# Side-chain swaps in a minibinder against a DUF3293 domain-containing protein

The target was a DUF3293 domain-containing protein.

Target sequence: MDKQLMQAYQATNYVIDTQPPVTVRIGQSARALLKSATAIRSLSIITGYNPRSHRVSDAVNAAAHQRLRTAIHAVPGADIMATSVAQDPNQQWPDERGFLVANLSMEALSVLARGFDQHAVVWMPAPEFIAEVVVVDSSIA

Starting binder: PPLTPEEEREYVLRSLVASLDILYYYAGERSREELERRMRRIVEEAREEFRDDPEGFREYRERVRERVDDEEFLELFLEIARE

Here is the predicted structure of the unmutated complex.
């Protein structure tokens, strides 16, 4: 992973559209997002916006967002809990919409991220649900 | 730097194929009825995307044909994705 790209992920505010909203940051626990009495094995954040960190038109981003929703629904046992917005606090990059998803395996996340040309995903496994950046496809050129 | 229109088209095509790849990867964990229902949804998204681009839809079909080696899955896909 490029050092600058890793720093960008670490600086990002991942705003989850729960009530009230919850902001997730790399290195922090996402346990505040857990509903009571649920058997959640992992949380993850994934986007279809701006493949390989290149801007695309708003129409392409919106369509990719919908396609990503459909792809996640094709994974047995996965549960879209909320939408997310990745916000650059330095305002050097536009907001990117994505999904907070329960119970995706790392394998499923890898297939999804590769299909949507994403460098990495946010992975928050049980029991601590600490958010970490996981590089998924370093071979994207 | 933004993608060119050609690169955007390639991304659209790849992301549509990715939805089908996920369904194929998990095909054995679903009933036949549920598999077919989800496949129709995915193919409908591809039809909408290539509504005015029949060559694009044809290319989508060929990429799926190249990636799927299960005969029953492919036959179902080709029926649903017929032009």
């Amino acid at each position: 992973m490029d050092k600058q790209l890793m720093q960008a992920y670490q600086a990002t505010n991942y705003v989850i559209d729960t009530q009230p909203p919850v902001t997730v940051r790399i290195g922090q626990s996402a346990r505040a997002l857990l509903k009571s009495a649920t058997a959640i094995r992992s949380l993850s954040i994934i986007t279809g916006y701006n493949p390989r960190s290149h801007r695309v038109s708003d129409a392409v981003n919106a369509a990719a967002h919908q396609r990503l929703r459909t792809a996640i629904h094709a994974v047995p046992g996965a549960d879209i809990m909320a939408t997310s917005v990745a916000q650059d606090p330095n305002q050097q990059w536009p907001d990117e919409r994505g999904f907070l998803v329960a119970n995706l395996s790392m394998e499923a996340l890898s297939v999804l991220a590769r299909g949507f040309d994403q460098h990495a995903v946010v992975w928050m496994p049980a029991p601590e649900f600490i958010a970490e950046v996981v590089v998924v496809d370093s071979s994207i050129a | 730097p933004p993608l060119t229109p050609e690169e955007e088209r390639e991304y659209v095509l790849r992301s549509l194929v990715a939805s089908l790849d996920i369904l194929y990867y998990y095909a054995g964990e679903r009933s036949r009825e549920e598999l077919e229902r989800r496949m129709r949804r995915i193919v409908e998204e591809a039809r909408e995307e290539f509504r005015d681009d029949p060559e694009g839809f044809r290319e989508y079909r060929e990429r799926v044909r190249e990636r799927v080696d299960d005969e029953e899955f492919l036959e179902l896909f080709l029926e649903i994705a017929r032009e």

All structures and outcomes here were predicted by computer, and none was tested by experiment.

## R14E/S15K

The starting binder was the first parent, meaning the best design so far. Its R14 formed a salt bridge with target D117 near the like-charged R52, while its S15 hydrogen-bonded to target R67 and touched F116. The R14E/S15K mutation was predicted to compromise affinity and was dropped.

Binder K15 took over the bridge to target D117, but E14 put a negative charge beside that same aspartate. The repulsion may have outweighed the new pairing.

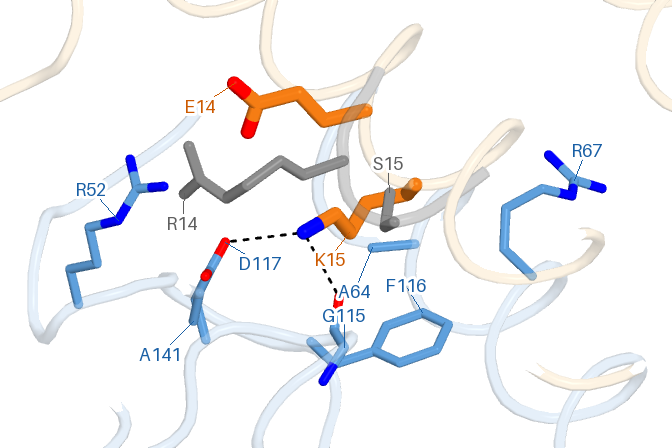
R14E/S15K, with old side chains in gray, new ones in orange, and target residues including R52, R67, F116 and D117 in blue. Each close-up shows one of several predicted models, with close polar atoms joined by dashes; the text counts only contacts that most of the models share.

## E8Q/S15G

Binder E8 lay against target V56 and hydrogen-bonded to the S57 backbone; binder S15 met target R67 and F116. There was reason to expect that E8Q/S15G made binding much weaker, so the parent stayed.

Binder Q8 lost the hydrogen bond, and G15 traded serine's contacts for a backbone bond to target G115. Glycine also tends to destabilize helices, which may have added to the cost.

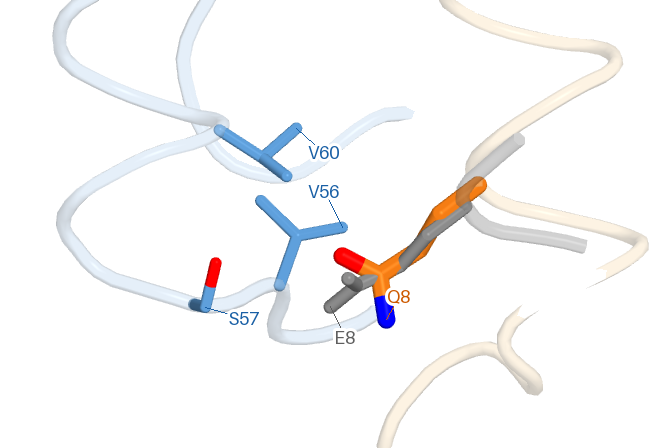
E8Q beside target V56, S57 and V60.

## E29F/E49K

Binder E29 rested on target P76, and E49, in the binder's second helix, formed a salt bridge with target R67. The modeled complex suggested that E29F/E49K greatly loosened binding versus the parent, and the pair was discarded.

Binder F29 still met target P76, but K49 only grazed the target, and binder E45 left target T70 for R67. Reversing a charge that faced arginine seemed the likelier problem.

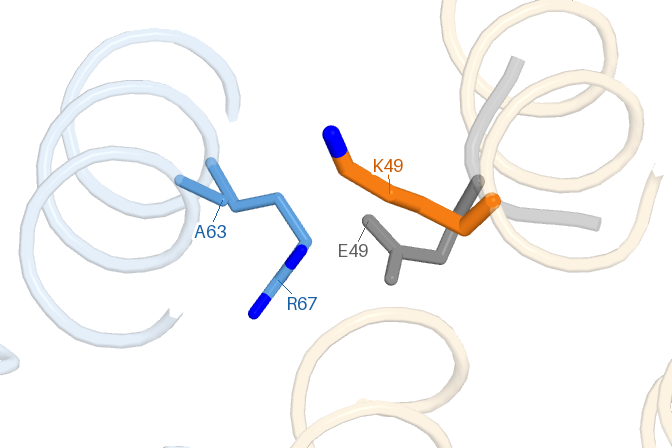
E49K near target A63 and R67.

## S15D/E45L

Binder S15 hydrogen-bonded to target R67, and binder E45 to target T70. The S15D/E45L mutation was predicted to compromise affinity severely and was not kept.

Binder D15 gained a salt bridge with target R67, but L45 could only lean on target T70. Binder Y11 also lost its hold on target G48, V60 and A64. The new bridge apparently could not repay these losses.

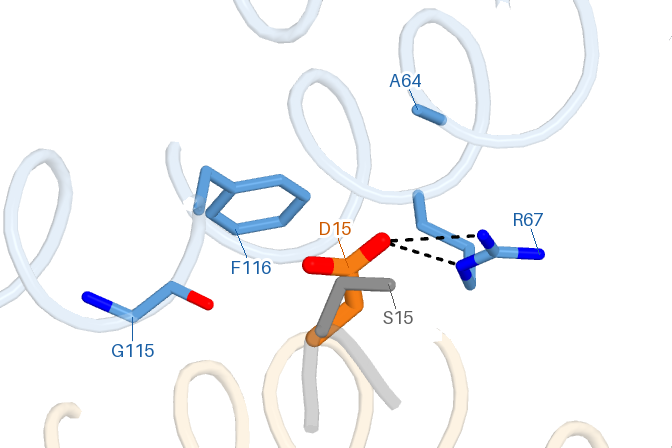
S15D among target A64, R67, G115 and F116.

## E8D/A18V

Binder E8 reached target V56 and S57, while binder A18 sat against target G115. There was reason to expect that E8D/A18V made binding far weaker, and the parent stood.

The variant could not be placed reliably, leaving no contacts to interpret. Aspartate may have been too short to reach the target backbone, or branched valine too bulky for the close approach to glycine.

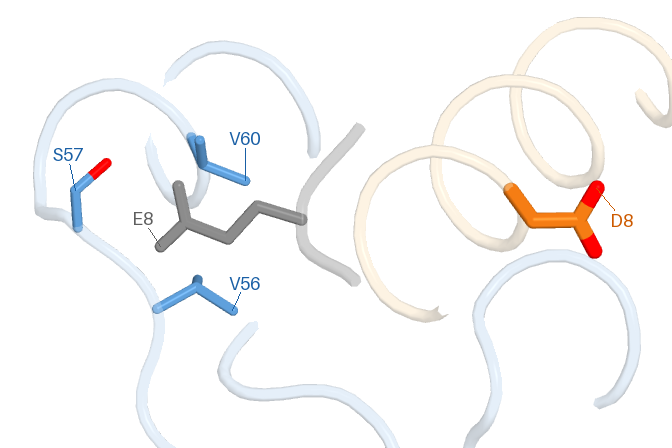
E8D, laid onto the parent's pose, near target V56, S57 and V60.

## L16Y

Binder L16, in the first helix, lay against target R67. The modeled complex suggested that L16Y sharply loosened binding, so leucine stayed.

The tyrosine still touched target R67, but that arginine's salt bridge with binder E49 disappeared. The larger ring probably disturbed the pairing: a swap can preserve its own contact while spoiling a neighbor's.

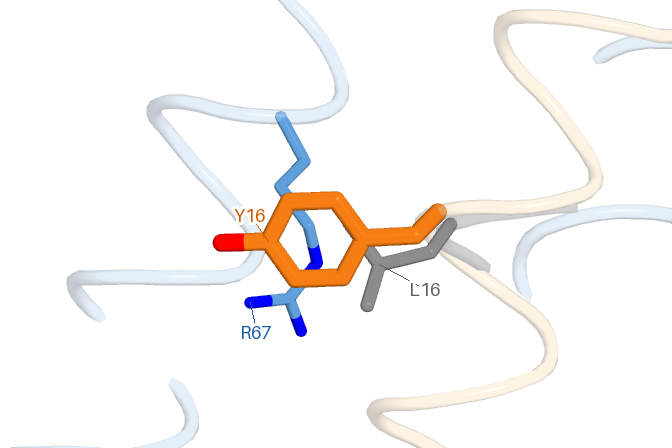
L16Y beside target R67.

## L16Y/E45F

This variant combined the swap of binder L16, beside target R67, with one of binder E45, which hydrogen-bonded to target T70. The L16Y/E45F mutation was predicted to compromise affinity heavily and was set aside.

No dependable arrangement of the complex emerged. L16Y had already been costly alone, and phenylalanine, which cannot replace glutamate's hydrogen bond, offered no apparent rescue.

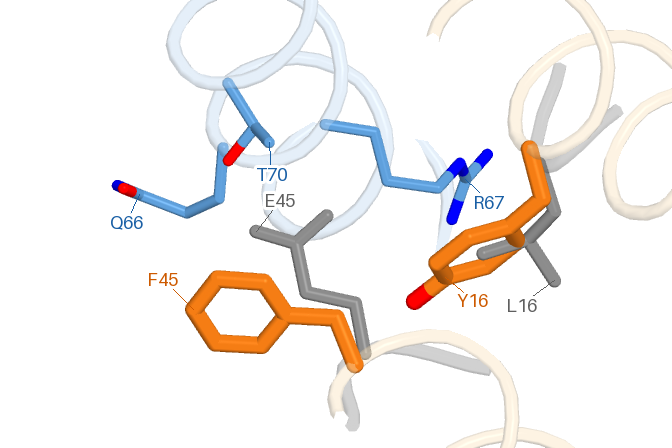
L16Y/E45F near target Q66, R67 and T70.

## Y26L/R30P

Binder Y26 covered target V75 and P76. Binder R30, in the loop after the first helix, touched target P76 and hydrogen-bonded to the H73 and A74 backbones. There was reason to expect that Y26L/R30P made binding weaker, and neither swap was kept.

Binder L26 shifted to target E107, A108 and V111, while P30 made no lasting contact and Y25 let go of target E107. Releasing the patch around target P76 plausibly contributed.

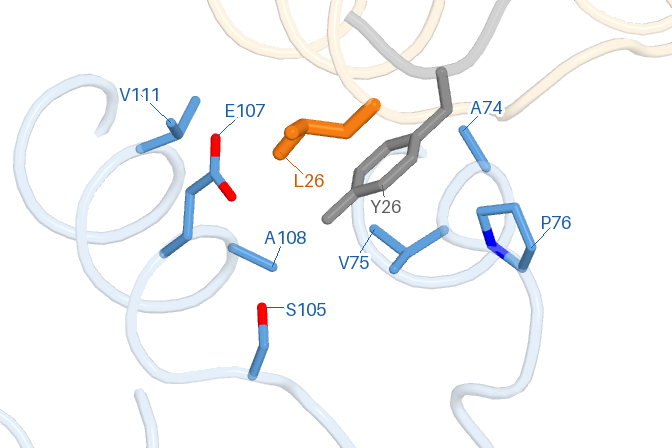
Y26L among target V75, P76, E107, A108 and V111.

## R14Y/Y26L

Binder R14 paired with target D117, and binder Y26 lay over target V75 and P76. The modeled complex suggested that R14Y/Y26L loosened binding, leaving the parent in place.

Binder Y14 touched target G115 and hydrogen-bonded to the R114 backbone, but gave up the salt bridge. Binder L26 met target V75, A108 and V111 but again missed P76. Either loss could have been responsible.

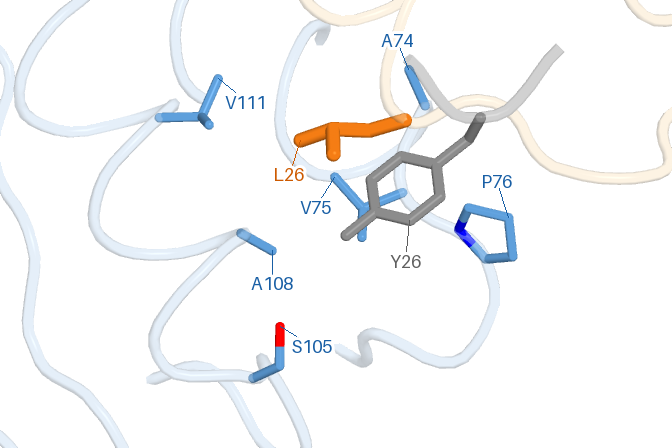
Y26L near target V75, P76, A108 and V111.

## Y11Q/L23R

Binder Y11 nestled among target P51, V60, A64, F116 and D117 and hydrogen-bonded to the G48 backbone. Binder L23 touched target A74. The Y11Q/L23R mutation was predicted to compromise affinity greatly and was rejected.

The binder's placement became uncertain. Glutamine probably could not fill the ring's space, while arginine brought charge to a nonpolar contact; their effects could not be separated.

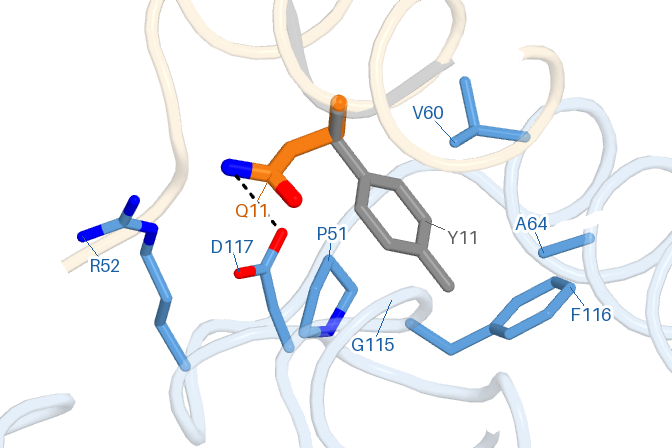
Y11Q among target P51, V60, A64, F116 and D117.

## E8Q/R67L

Binder E8 contacted target V56 and S57. The binder's own R67, in its third helix, had no stable contact with the target. There was reason to expect that E8Q/R67L made binding stronger, and this variant became the parent.

Binder Q8 kept both contacts, L67 stayed off the interface, and I22 moved from target A74 to A71 and A108. The contacts did not clearly explain the gain or assign it to either swap. They did show that glutamine could fit, casting suspicion on glycine in the earlier E8Q/S15G.

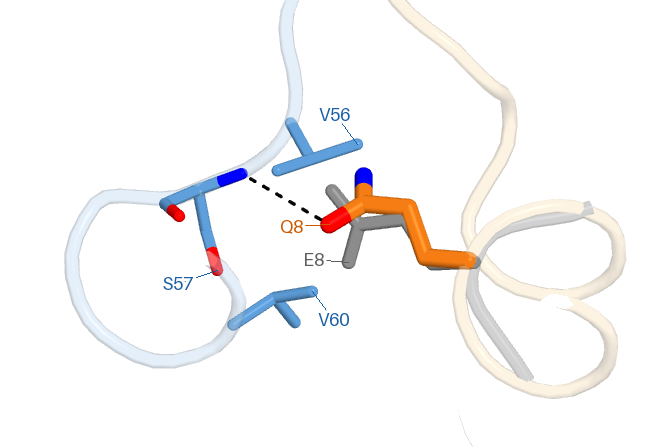
E8Q alongside target V56, S57 and V60.

## R30I

In the new parent, binder R30 hydrogen-bonded to the target A74 backbone and rested on P76. The modeled complex suggested that R30I loosened binding drastically, and the swap was dropped.

There was no trustworthy placement to inspect. Isoleucine's short, branched side chain cannot donate a hydrogen bond, so nonpolar bulk alone seemed insufficient here.

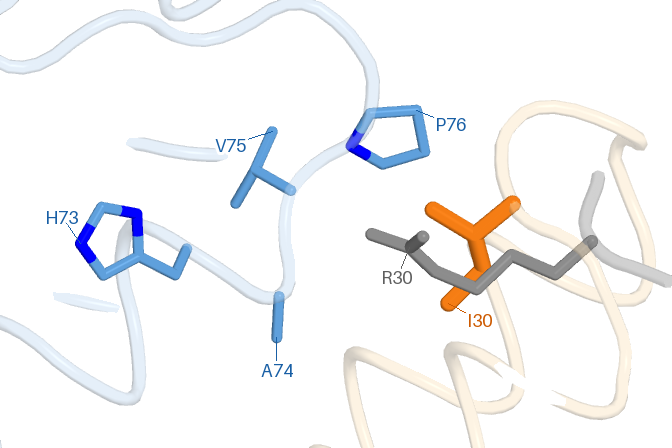
R30I, laid onto the parent's pose, beside target H73, A74, V75 and P76.

## P1M/S15E

The backbone of binder P1 hydrogen-bonded to target H54, and binder S15 touched target F116. The P1M/S15E mutation was predicted to leave affinity about the same, so the parent was retained.

Binder E15 added a salt bridge with target R67. However, M1 merely brushed target R55, and binder P2 and L3 lost their contacts with that residue. Gains and losses may have canceled.

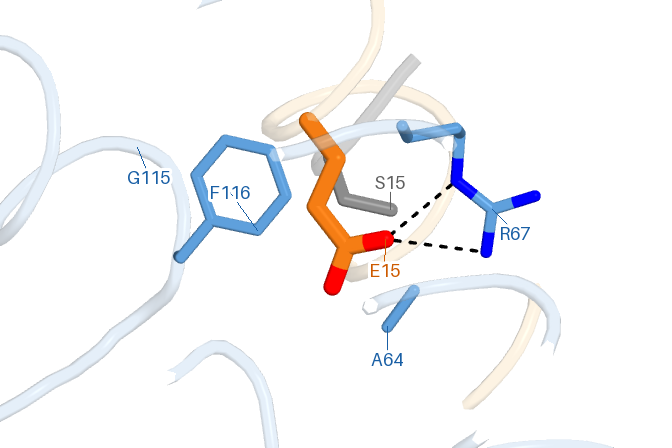
S15E among target A64, R67, G115 and F116.

## L3Q

Binder L3 lay against target H54 and V56, its backbone bonded to that of target R55. There was reason to expect that L3Q made binding neither stronger nor weaker, and it was not adopted.

Glutamine preserved those contacts and added a hydrogen bond to the target P51 backbone, though binder P2 and S19 lost contacts. This position may have depended more on its backbone than on its side chain.

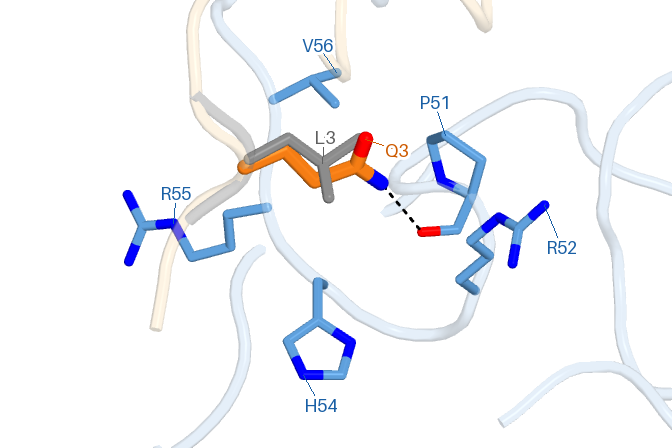
L3Q near target P51, H54, R55 and V56.

## R30D/E49K

Binder R30 held target A74 and P76, while binder E49 paired with target R67. The modeled complex suggested that R30D/E49K greatly loosened binding, and both charge reversals were discarded.

Binder D30 scarcely reached target P76, and K49 found no steady partner. Both plausibly hurt: aspartate lacks arginine's reach and hydrogen-bond donors, and lysine would repel target R67.

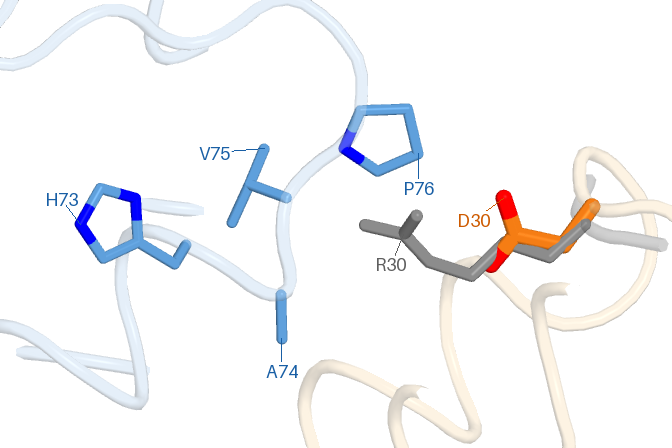
R30D beside target H73, A74, V75 and P76.

## R30W

Binder R30, bonded to the target A74 backbone and lying on P76, was next swapped for tryptophan. The R30W mutation was predicted to boost affinity and joined E8Q/R67L in the parent.

Binder W30 kept the hydrogen bond and pressed against both target A74 and P76. Its indole combines an NH donor with a broad, flat surface, which probably suited this patch. Proline, isoleucine and aspartate all lacked such a donor.

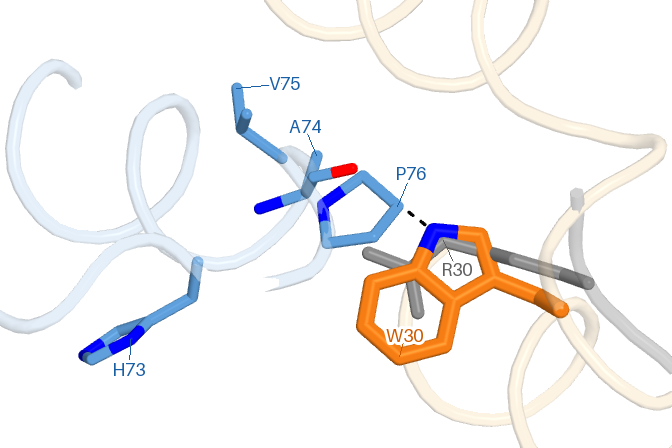
R30W beside target H73, A74, V75 and P76.

## V12A/R14K

Binder V12 only skimmed target V60 and R67, while binder R14 bridged to target D117 and touched I140. There was reason to expect that V12A/R14K made binding stronger, and both swaps were carried forward.

Binder K14 kept the salt bridge and lay directly against target D117, A12 remained peripheral, and binder R41 gained contact with target T70. Lysine may have fitted more neatly, or alanine may have steadied the helix; neither was tested alone.

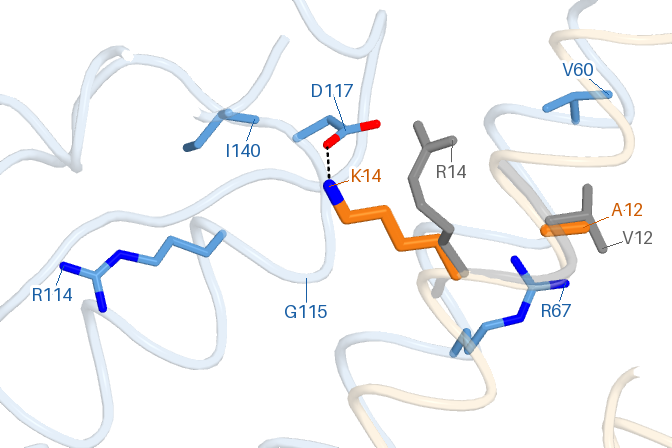
V12A/R14K near target V60, R67, D117 and I140.

## Y11W/R38S

Binder Y11 hydrogen-bonded to the target G48 backbone amid P51, V60, A64 and F116. Binder R38 bonded to the target H73 backbone. The modeled complex suggested that Y11W/R38S loosened binding severely, so the parent stayed.

Binder W11 occupied the same site but bonded to the target F116 backbone instead. Binder S38 fell out of contact, and Q8 lost target V56 and S57. The larger ring may have displaced the start of the helix, while serine was probably too short to reach.

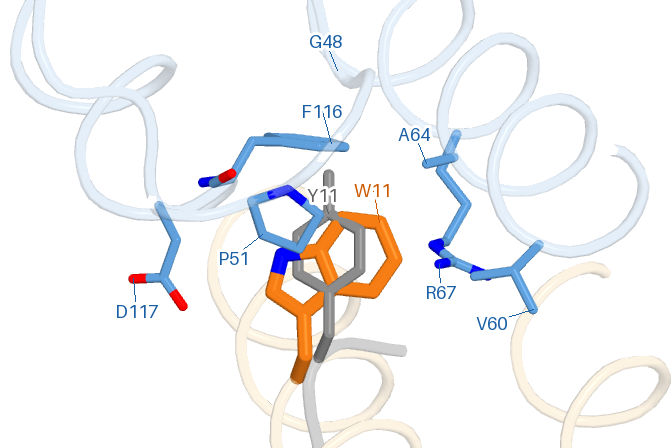
Y11W among target G48, P51, V60, A64 and F116.

## S15N/I22L

Binder S15 met target R67 and F116, and binder I22 sat among target A71, V75, A108, V111 and L112. The S15N/I22L mutation was predicted to spare affinity without improving it, and was not kept.

Binder L22 covered the same nonpolar patch, and N15 added hydrogen bonds to the target G115 backbone. Contacts lost by binder P2, L3 and Q8 may have offset these additions.

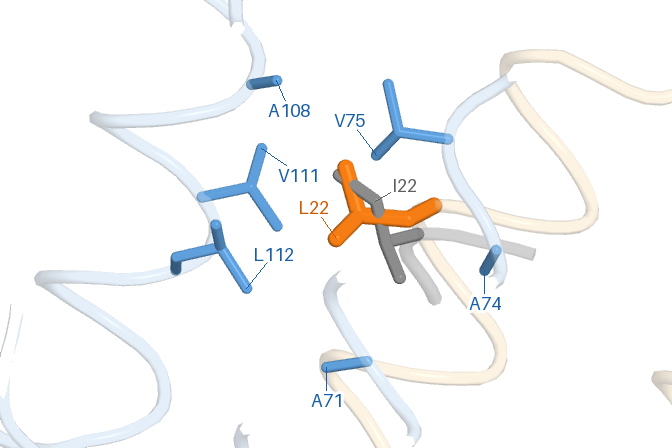
I22L among target A71, V75, A108, V111 and L112.

## E8Q/V12A/R14K/R30W/R67L

The best design overall carried these five swaps and was predicted to bind far more strongly than the starting binder.

Final binder: PPLTPEEQREYALKSLVASLDILYYYAGEWSREELERRMRRIVEEAREEFRDDPEGFREYRERVRELVDDEEFLELFLEIARE

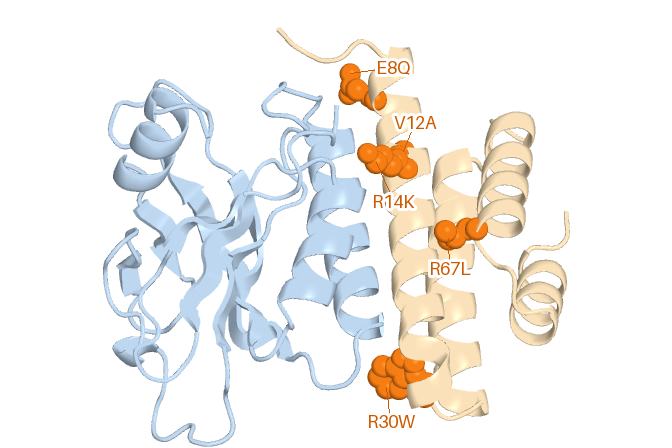
The whole final complex, with the target in pale blue, the binder in pale orange, and side chains that differ from the start as orange spheres.

## What this target wanted from a binder

Along the binder's first helix, the predictions favored tyrosine at 11, filling a largely nonpolar site while bonding to the target G48 backbone, and isoleucine or leucine at 22 against the patch around target V111. They also favored a positive residue at 14 facing target D117, leucine at 16, and tyrosine at 26 over target P76. Binder position 8 accepted glutamate or glutamine, 3 tolerated glutamine, and 15 accommodated serine, asparagine or glutamate.

At binder position 30, the predictions favored a large hydrogen-bond donor for the target A74 backbone, with tryptophan ahead of arginine. In the second helix, they favored keeping binder R38, E45 and E49 as polar partners for target H73, T70 and R67, respectively.

The clearest choices to avoid, each predicted to be costly alone, were tyrosine at binder position 16 and isoleucine at 30. Paired swaps gave less certain warnings against reversing the charge at 14, 30 or 49, replacing Y11 or Y26, shortening 8 or 38, enlarging 18, making 45 nonpolar, and placing glycine, aspartate or lysine at 15.